The target is a bacterial antitoxin, or possibly one domain of it, and the binder is a 74-residue miniprotein. All structures and outcomes here come from computational prediction, not from experiment.

Target sequence: MTIKWVKTDPLVLNGEPFCYGSRLTVRQVLELRRAGYTVTDLLKDYPELRQVGIAEAYAYAAAHRDHYADLFAADGSLHGPGFTEAEASALPPHLLVPGVVVKVAATA

Starting binder: SLPLSKKEREILKEILAEAYDAADNGYLGALRKVSSEKSREKVDDFFHPIYEALFALFDYLKELDRLERELENQ

Here is the predicted structure of the unmutated complex.
């Protein structure tokens, strides 16, 4: 049985896609990331979120660009920080989808 | 009165946060070690009830927080 980390339910959040285990929509999570919340900040402030759920929210938005067009930059990437190298290495490779940019800071 | 005090609820939330971390480490670690969809489904089958229980416990604590705020506003 596959876990659906992004769910829809007509009785939850007016049917908005949301992160399993929480009451945060995909849009809310991505807007917080756009505003500069790190993964650590999100997990601290919203303990019901899971790191895998945040990754699946990115993937969901990339698969549904028509619904999330305002969250994408002109180059096709999501606004805000991507996953760091450490965060990306903790995720299974199938969650590192095209259009969800793993941004590696330029070496100093 | 509520079945758990505010202090008890905060202690349990901290313990629950540690349980979430352990579940995440096990889940993501197992997913990184398998490569087939069938194997990923088995990992999901193992962890799905664990996450359901953790989420239910957290929801209960949040509901008690909500009820306490309602009682204080009367």
């Amino acid at each position: 049985m596959t876990i659906k980390w992004v769910k829809t339910d007509p009785l939850v959040l007016n049917g908005e896609p949301f992160c399993y285990g929480s009451r945060l929509t995909v849009r809310q999570v991505l807007e917080l990331r756009r505003a500069g919340y790190t993964v650590t900040d999100l997990l601290k402030d919203y303990p019901e979120l899971r790191q895998v759920g945040i990754a699946e929210a990115y993937a969901y938005a990339a698969a549904h660009r028509d619904h999330y067009a305002d969250l994408f930059a002109a180059d096709g990437s999501l606004h805000g920080p991507g996953f760091t190298e450490a965060e990306a290495s903790a995720l299974p490779p199938h969650l590192l989808v095209p259009g969800v940019v793993v941004k590696v800071a330029a070496t100093a | 009165s509520l079945p758990l005090s505010k202090k008890e609820r905060e202690i349990l939330k901290e313990i629950l946060a540690e349980a979430y971390d352990a579940a995440d480490n096990g889940y993501l670690g197992a997913l990184r070690k398998v490569s087939s969809e069938k194997s990923r489904e088995k990992v999901d089958d193992f962890f799905h009830p664990i996450y359901e229980a953790l989420f239910a416990l957290f929801d209960y604590l949040k509901e008690l927080d909500r009820l306490e705020r309602e009682l204080e506003n009367q």

The starting design rests two helices on the target. On the first, Asp24 forms a salt bridge with target Arg50, Tyr27 hydrogen-bonds to target Trp5, and Leu28 and Leu31 cover target Pro92. On the second, Arg40 meets target His94, Asp44 hydrogen-bonds to the backbone of target Ile3, Phe55 lies against target Tyr20, Gly21 and Arg50, and Phe58 touches target Pro47 and Glu48. Each variant is compared with the parent, the best design so far. Edits always refer to binder residues.

Problem 1. How does predicted binding shift, if at all, with Asp24 to Glu and Arg40 to Gln?

Solution. It shifts downward. The parent pairs Asp24 with target Arg50 and rests Arg40 on target His94, but the variant finds no reliable pose. Glu keeps the negative charge while Gln removes a positive one; neither can be blamed alone.

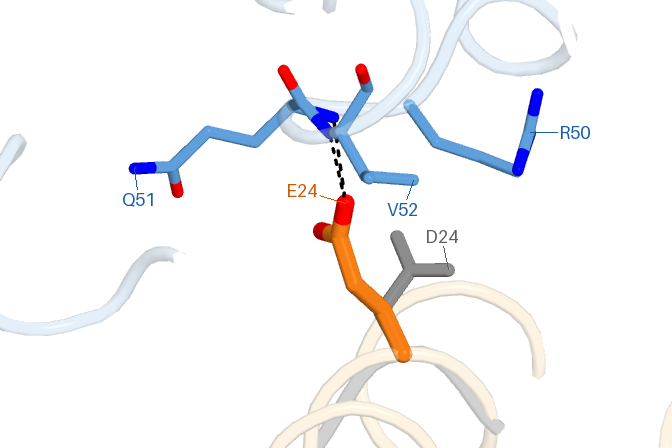
Asp24 to Glu near target Arg50, Gln51 and Val52, with old side chains gray, new ones orange and target residues blue. Only one of the repeated predictions is pictured each time, with dashes for its possible hydrogen bonds; only those that persist from model to model count as bonds in the text.

Problem 2. Do Asp24 to Leu and Arg40 to Glu leave predicted binding unchanged?

Solution. No, it goes down, and the binder's placement becomes uncertain. Leu cannot form a salt bridge with target Arg50, and Glu reverses the charge beside target His94. Either could contribute.

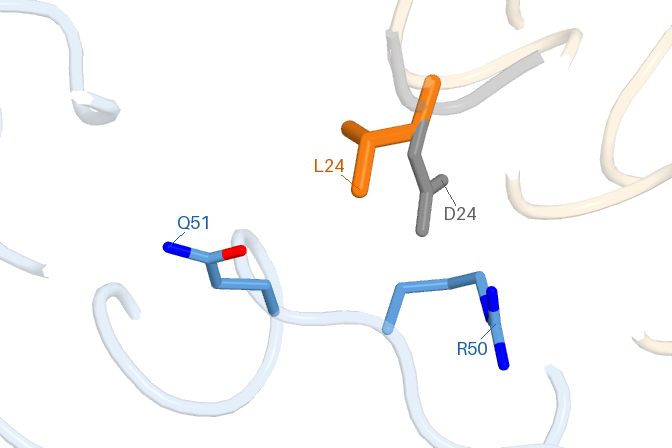
Asp24 to Leu near target Arg50 and Gln51, with the designs superimposed.

Problem 3. A colleague expects Asp21 to Val, Asp24 to Glu and Arg40 to Gln to weaken binding. Does the prediction agree?

Solution. Yes, predicted binding is far weaker, with no dependable pose. This is the first variant plus Val21, which suggests an added cost from that edit. Asp21 has no steady target contact, so the contacts do not explain it.

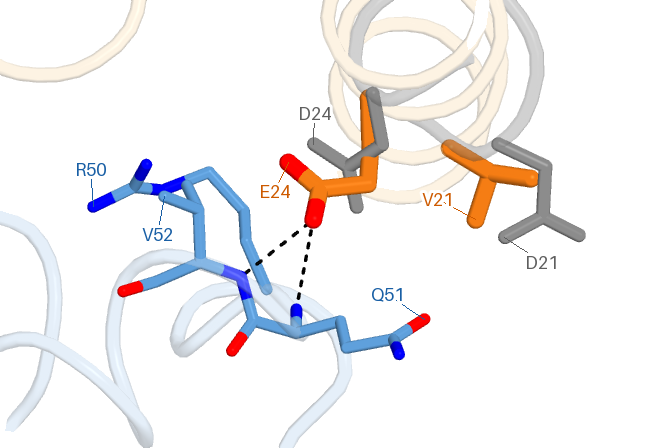
Asp21 to Val and Asp24 to Glu, with target Arg50, Gln51 and Val52.

Problem 4. Statement: Leu28 to Ser, Phe47 to Met and Phe55 to Asn would impair recognition of the target. True?

Solution. True; predicted recognition is severely impaired. In the parent, Leu28 covers target Val52 and Pro92, Phe55 spans target Tyr20, Gly21 and Arg50, and Phe47 only grazes target Ile3. Replacing two hydrophobic contacts with small polar groups plausibly explains why no clear pose remains.

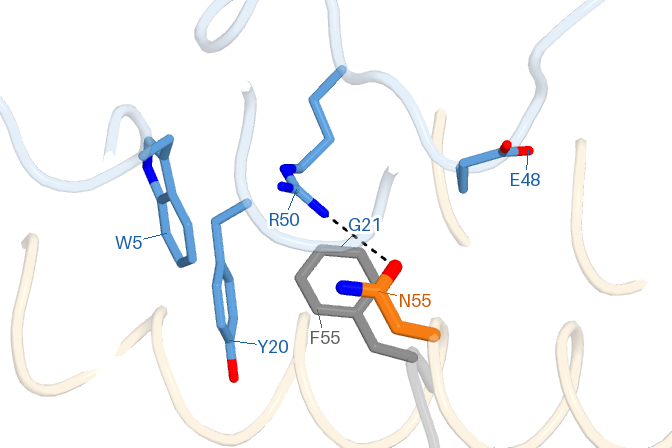
Phe55 to Asn among target Trp5, Tyr20, Gly21, Glu48 and Arg50.

Problem 5. How does predicted binding shift, if at all, with Asp24 to Glu and Asp44 to Phe?

Solution. It shifts upward, and this variant becomes the parent. Glu24, one carbon longer than Asp, gives up the salt bridge but still lies against target Arg50 and reaches the backbone of target Gln51 and Val52, forming hydrogen bonds. Phe44 trades Asp's contacts with target Thr2 and Ile3 for packing on target Lys4 and Trp5, whose nonpolar surfaces suit a ring. Glu24 also appeared in two losing variants, so its company seems to matter.

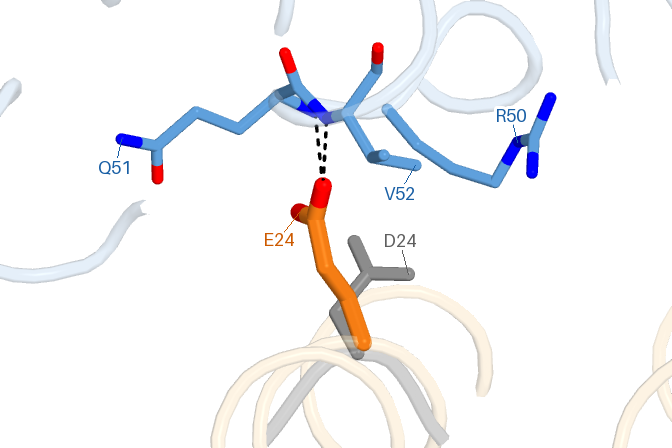
Asp24 to Glu beside target Arg50, Gln51 and Val52.

Problem 6. Do Arg40 to Ser, Glu41 to Trp and Phe55 to Gln leave predicted binding unchanged?

Solution. No, it goes down, and the binder docks differently. Position 40 moves from target His94 to Arg23. Position 41 loses a salt bridge with target Lys4 and hydrogen-bonds to target Glu48. Position 55 leaves the patch around target Trp5 and Tyr20 for the backbone of target Ile3. The new contacts apparently fail to repay those lost.

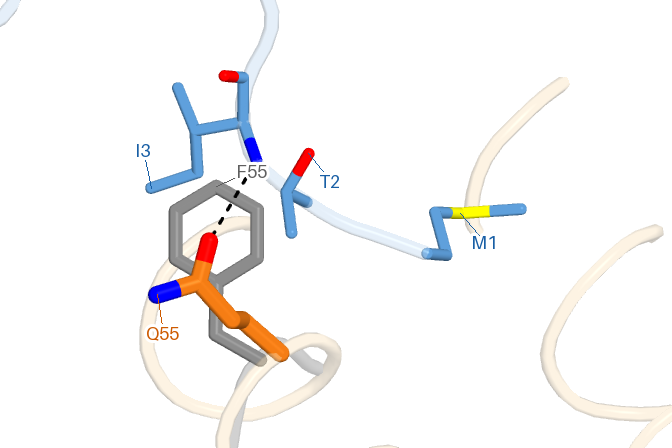
Phe55 to Gln near target Met1, Thr2 and Ile3, with the designs superimposed.

Problem 7. A colleague expects Leu28 to Ile and Glu41 to Trp to weaken binding. Does the prediction agree?

Solution. Yes, by a wide margin, and no pose is convincingly predicted. Trp again removes the charge partner of target Lys4. Ile stays hydrophobic but branches nearer the backbone, and may fit less well where Leu28 meets target Gln51, Val52 and Ala90.

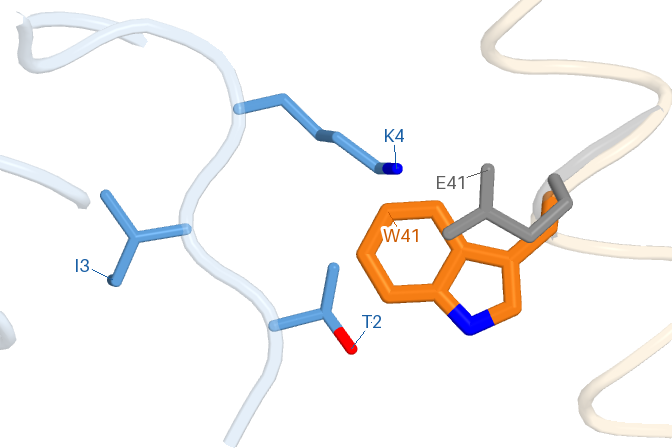
Glu41 to Trp near target Thr2, Ile3 and Lys4, with the designs superimposed.

Problem 8. Statement: Glu24 to Met, Glu52 to Met and Phe58 to Gln would impair recognition. True?

Solution. True; predicted recognition suffers greatly, leaving the pose unresolved. Met cannot reproduce the hydrogen bonds from Glu24 to the target backbone or from Glu52 to target Tyr20. Gln also replaces the ring resting on target Glu48, so the cost cannot be apportioned.

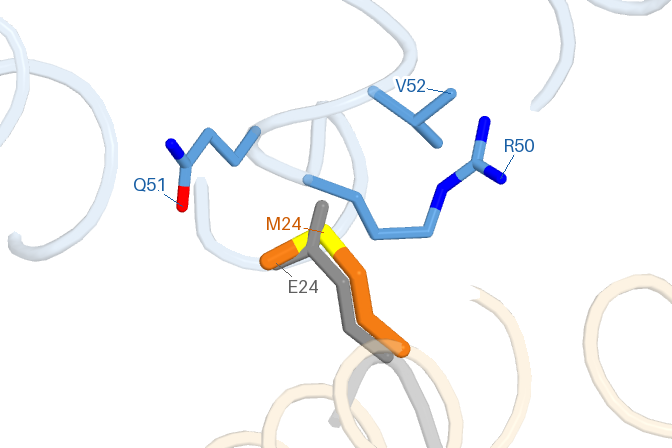
Glu24 to Met near target Arg50, Gln51 and Val52, with the designs superimposed.

Problem 9. How does predicted binding shift, if at all, with Phe58 to Asn?

Solution. It shifts upward, and the edit is carried forward. Phe merely touches target Glu48, whereas Asn also hydrogen-bonds to it. An amide is a natural partner for a carboxylate, and this seems to outweigh the lost contact between binder Ala17 and target Pro47. Gln offered an amide too, but was tried only with two other edits.

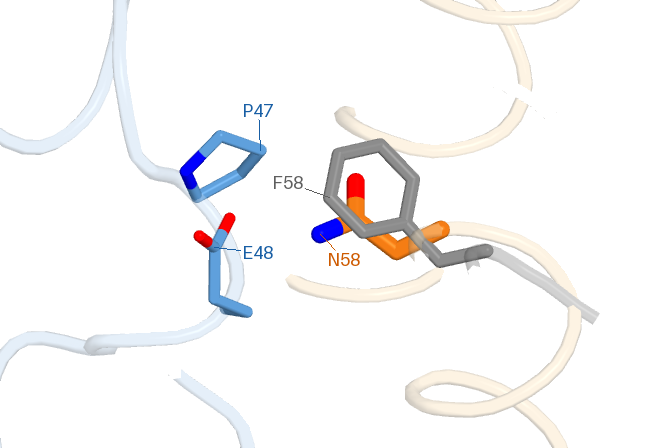
Phe58 to Asn beside target Pro47 and Glu48.

Problem 10. Does Lys62 to Ser leave predicted binding unchanged?

Solution. No, it falls sharply, and the binder has no settled position. Lys62, one helical turn beyond Asn58, forms a salt bridge with the same target Glu48. Ser has neither the reach nor the charge. Since this edit stands alone, that bridge looks important.

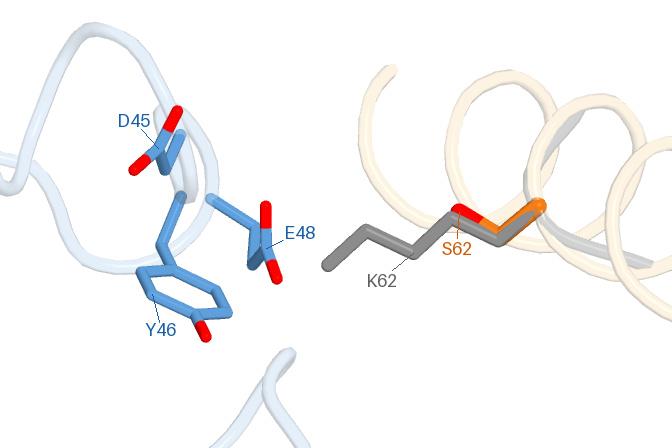
Lys62 to Ser near target Asp45, Tyr46 and Glu48, with the designs superimposed.

Problem 11. A colleague expects Arg40 to Val, Phe44 to Trp and Asn58 to Ser to weaken binding. Does the prediction agree?

Solution. Yes, predicted binding is much weaker. Trp44 keeps target Lys4 and Trp5 and adds target Tyr20, while binder Asp21 and Glu24 gain salt bridges to target Arg50. However, Val40 touches target Thr2 instead of His94, Ser58 loses target Glu48, and binder His48, Glu52 and Phe55 each lose a contact. New salt bridges evidently do not guarantee a better design.

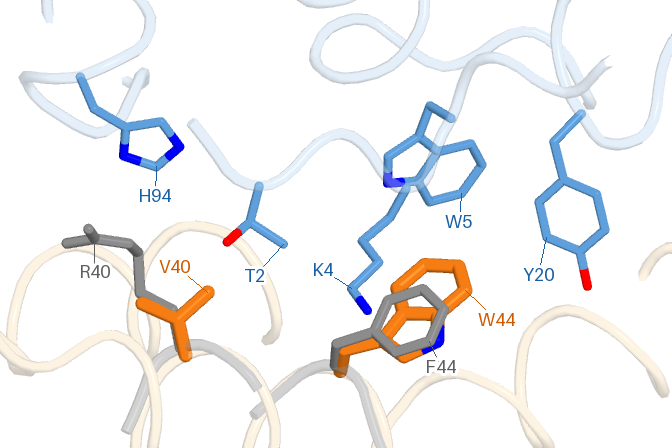
Phe44 to Trp and Arg40 to Val, with target Thr2, Lys4, Trp5, Tyr20 and His94.

Problem 12. Statement: Ala22 to Asn and Phe44 to Asp would impair recognition. True?

Solution. True; predicted recognition is impaired. Asp44 regains its hydrogen bond to the backbone of target Ile3 but abandons target Lys4 and Trp5, and binder Arg32 loses packing on target Ala90 and Leu91. Position 22 has no steady target contact either way. That points to the ring at 44 as valuable, though Asn22 might also destabilize its helix.

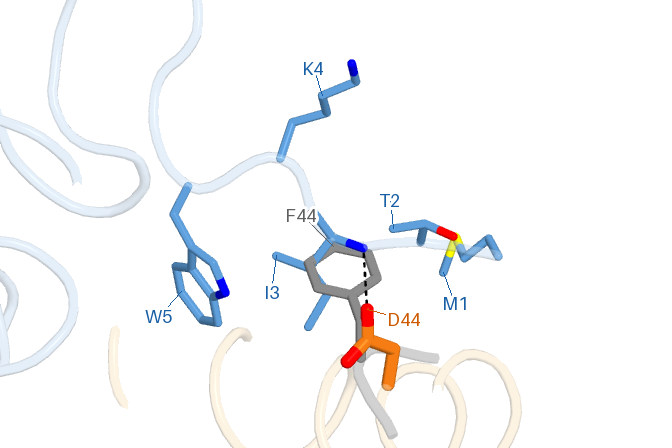
Phe44 to Asp beside target Met1 through Trp5.

Problem 13. How does predicted binding shift, if at all, with Glu24 to Gln, Glu41 to Leu and Tyr51 to Arg?

Solution. It shifts far downward, without a trustworthy pose. Gln neutralizes the group that accepts the target's backbone hydrogen bonds, and Leu removes the bridge to target Lys4. Arg replaces a ring lying against target Trp5 and Arg50, possibly repelling the latter. Any of these could matter.

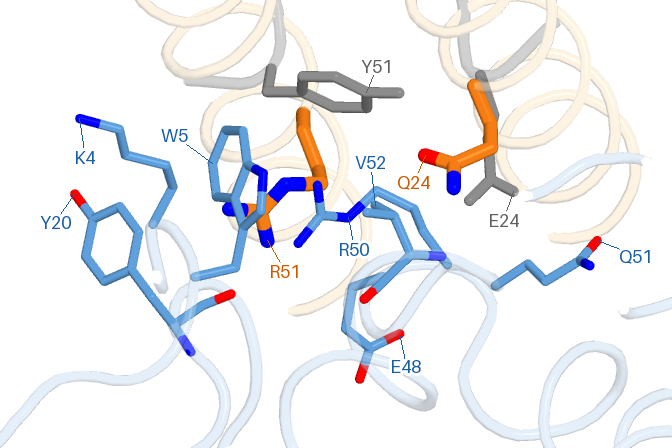
Glu24 to Gln and Tyr51 to Arg near target Trp5, Arg50, Gln51 and Val52, with the designs superimposed.

Problem 14. Does Glu24 to Leu leave predicted binding unchanged?

Solution. No, it drops steeply. The binder adopts another pose, with Leu24 against target Gly21 and Arg23. Leu cannot accept hydrogen bonds from the backbone of target Gln51 and Val52, so this lone edit suggests that those bonds help fix the binder's position.

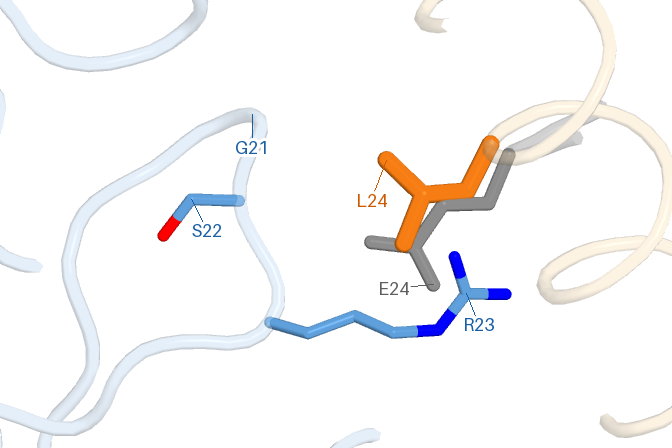
Glu24 to Leu near target Gly21, Ser22 and Arg23, with the designs superimposed.

Problem 15. A colleague expects Leu31 to Met to weaken binding. Does the prediction agree?

Solution. No, predicted binding is comparable, and the parent keeps Leu. Both side chains rest on target Pro92, whose nonpolar ring seems to accept either of these similarly sized hydrophobic partners.

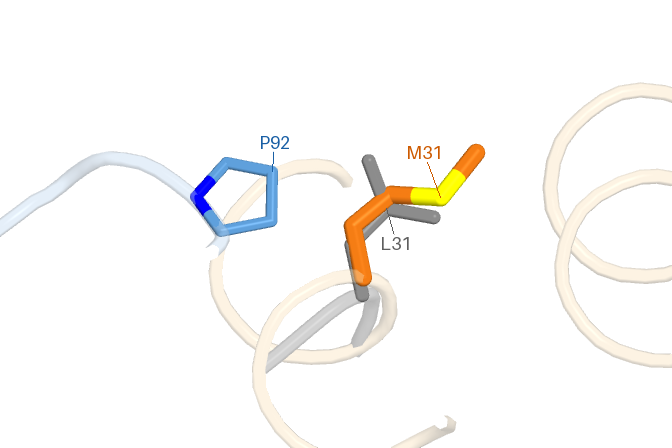
Leu31 to Met beside target Pro92.

Problem 16. Statement: Ala23 to Val, Arg32 to Phe and Arg40 to Gln would impair recognition. True?

Solution. Not true; predicted recognition improves, and all three edits are kept. Phe32 loses Arg's hydrogen bond to the backbone of target Ala90 but still covers target Ala90, Leu91 and Pro92, a nonpolar stretch suited to a ring. Gln40 adds a hydrogen bond to its contact with target His94. Position 23 makes no steady target contact, and binder Leu28 shifts onto target Leu91 and Pro92. No edit earns sole credit, and Gln40's earlier losses suggest that it depends on context.

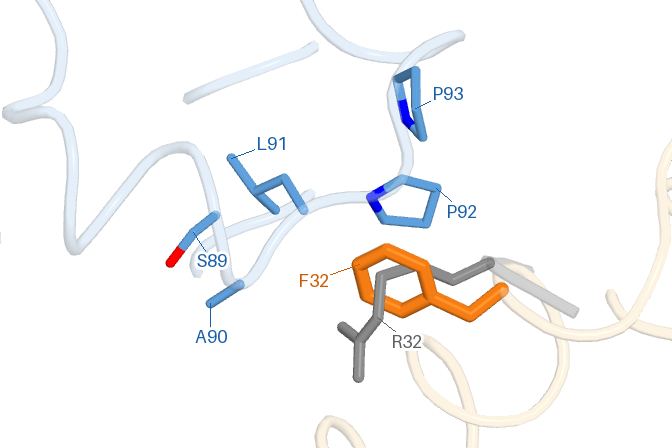
Arg32 to Phe beside target Ser89 through Pro93.

This last variant is the best overall, with a confidently modelled interface and far better predicted binding than the start. It carries Ala23 to Val, Asp24 to Glu, Arg32 to Phe, Arg40 to Gln, Asp44 to Phe and Phe58 to Asn.

Final binder: SLPLSKKEREILKEILAEAYDAVENGYLGALFKVSSEKSQEKVFDFFHPIYEALFALNDYLKELDRLERELENQ

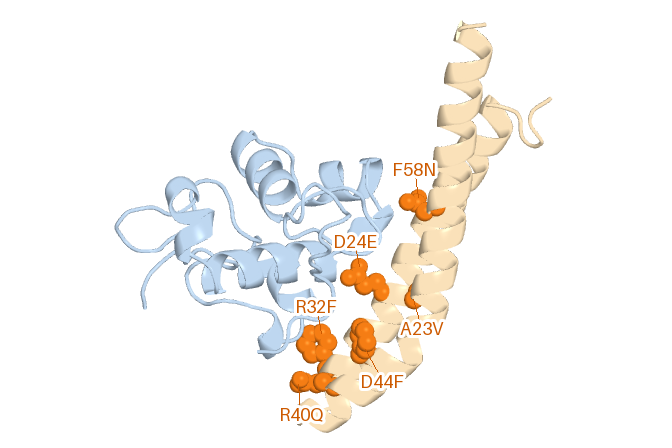
The final complex, with the target pale blue, the binder pale orange and side chains that differ from the start as orange spheres.

The predictions favor precise polar contacts around aromatic packing. Single edits give the clearest evidence: Glu at binder position 24 for the backbone of target Gln51 and Val52, and Asn58 and Lys62 for target Glu48. Combined edits support Glu41 opposite target Lys4, Phe44 on target Lys4 and Trp5, and binder Tyr51 and Phe55 over target Trp5 and Arg50. The best design also has binder Tyr27 hydrogen-bonded to target Trp5, Glu52 to target Tyr20 and Gln40 to target His94. The stretch around target Pro92 suits hydrophobic residues at binder positions 28, 31 and 32, with Leu or Met acceptable at 31.

The predictions disfavor a hydrophobic residue at binder position 24 and a short, uncharged one at 62. Less certainly, they argue against removing the acid at 41 or replacing the rings at 44, 51 and 55 with polar side chains.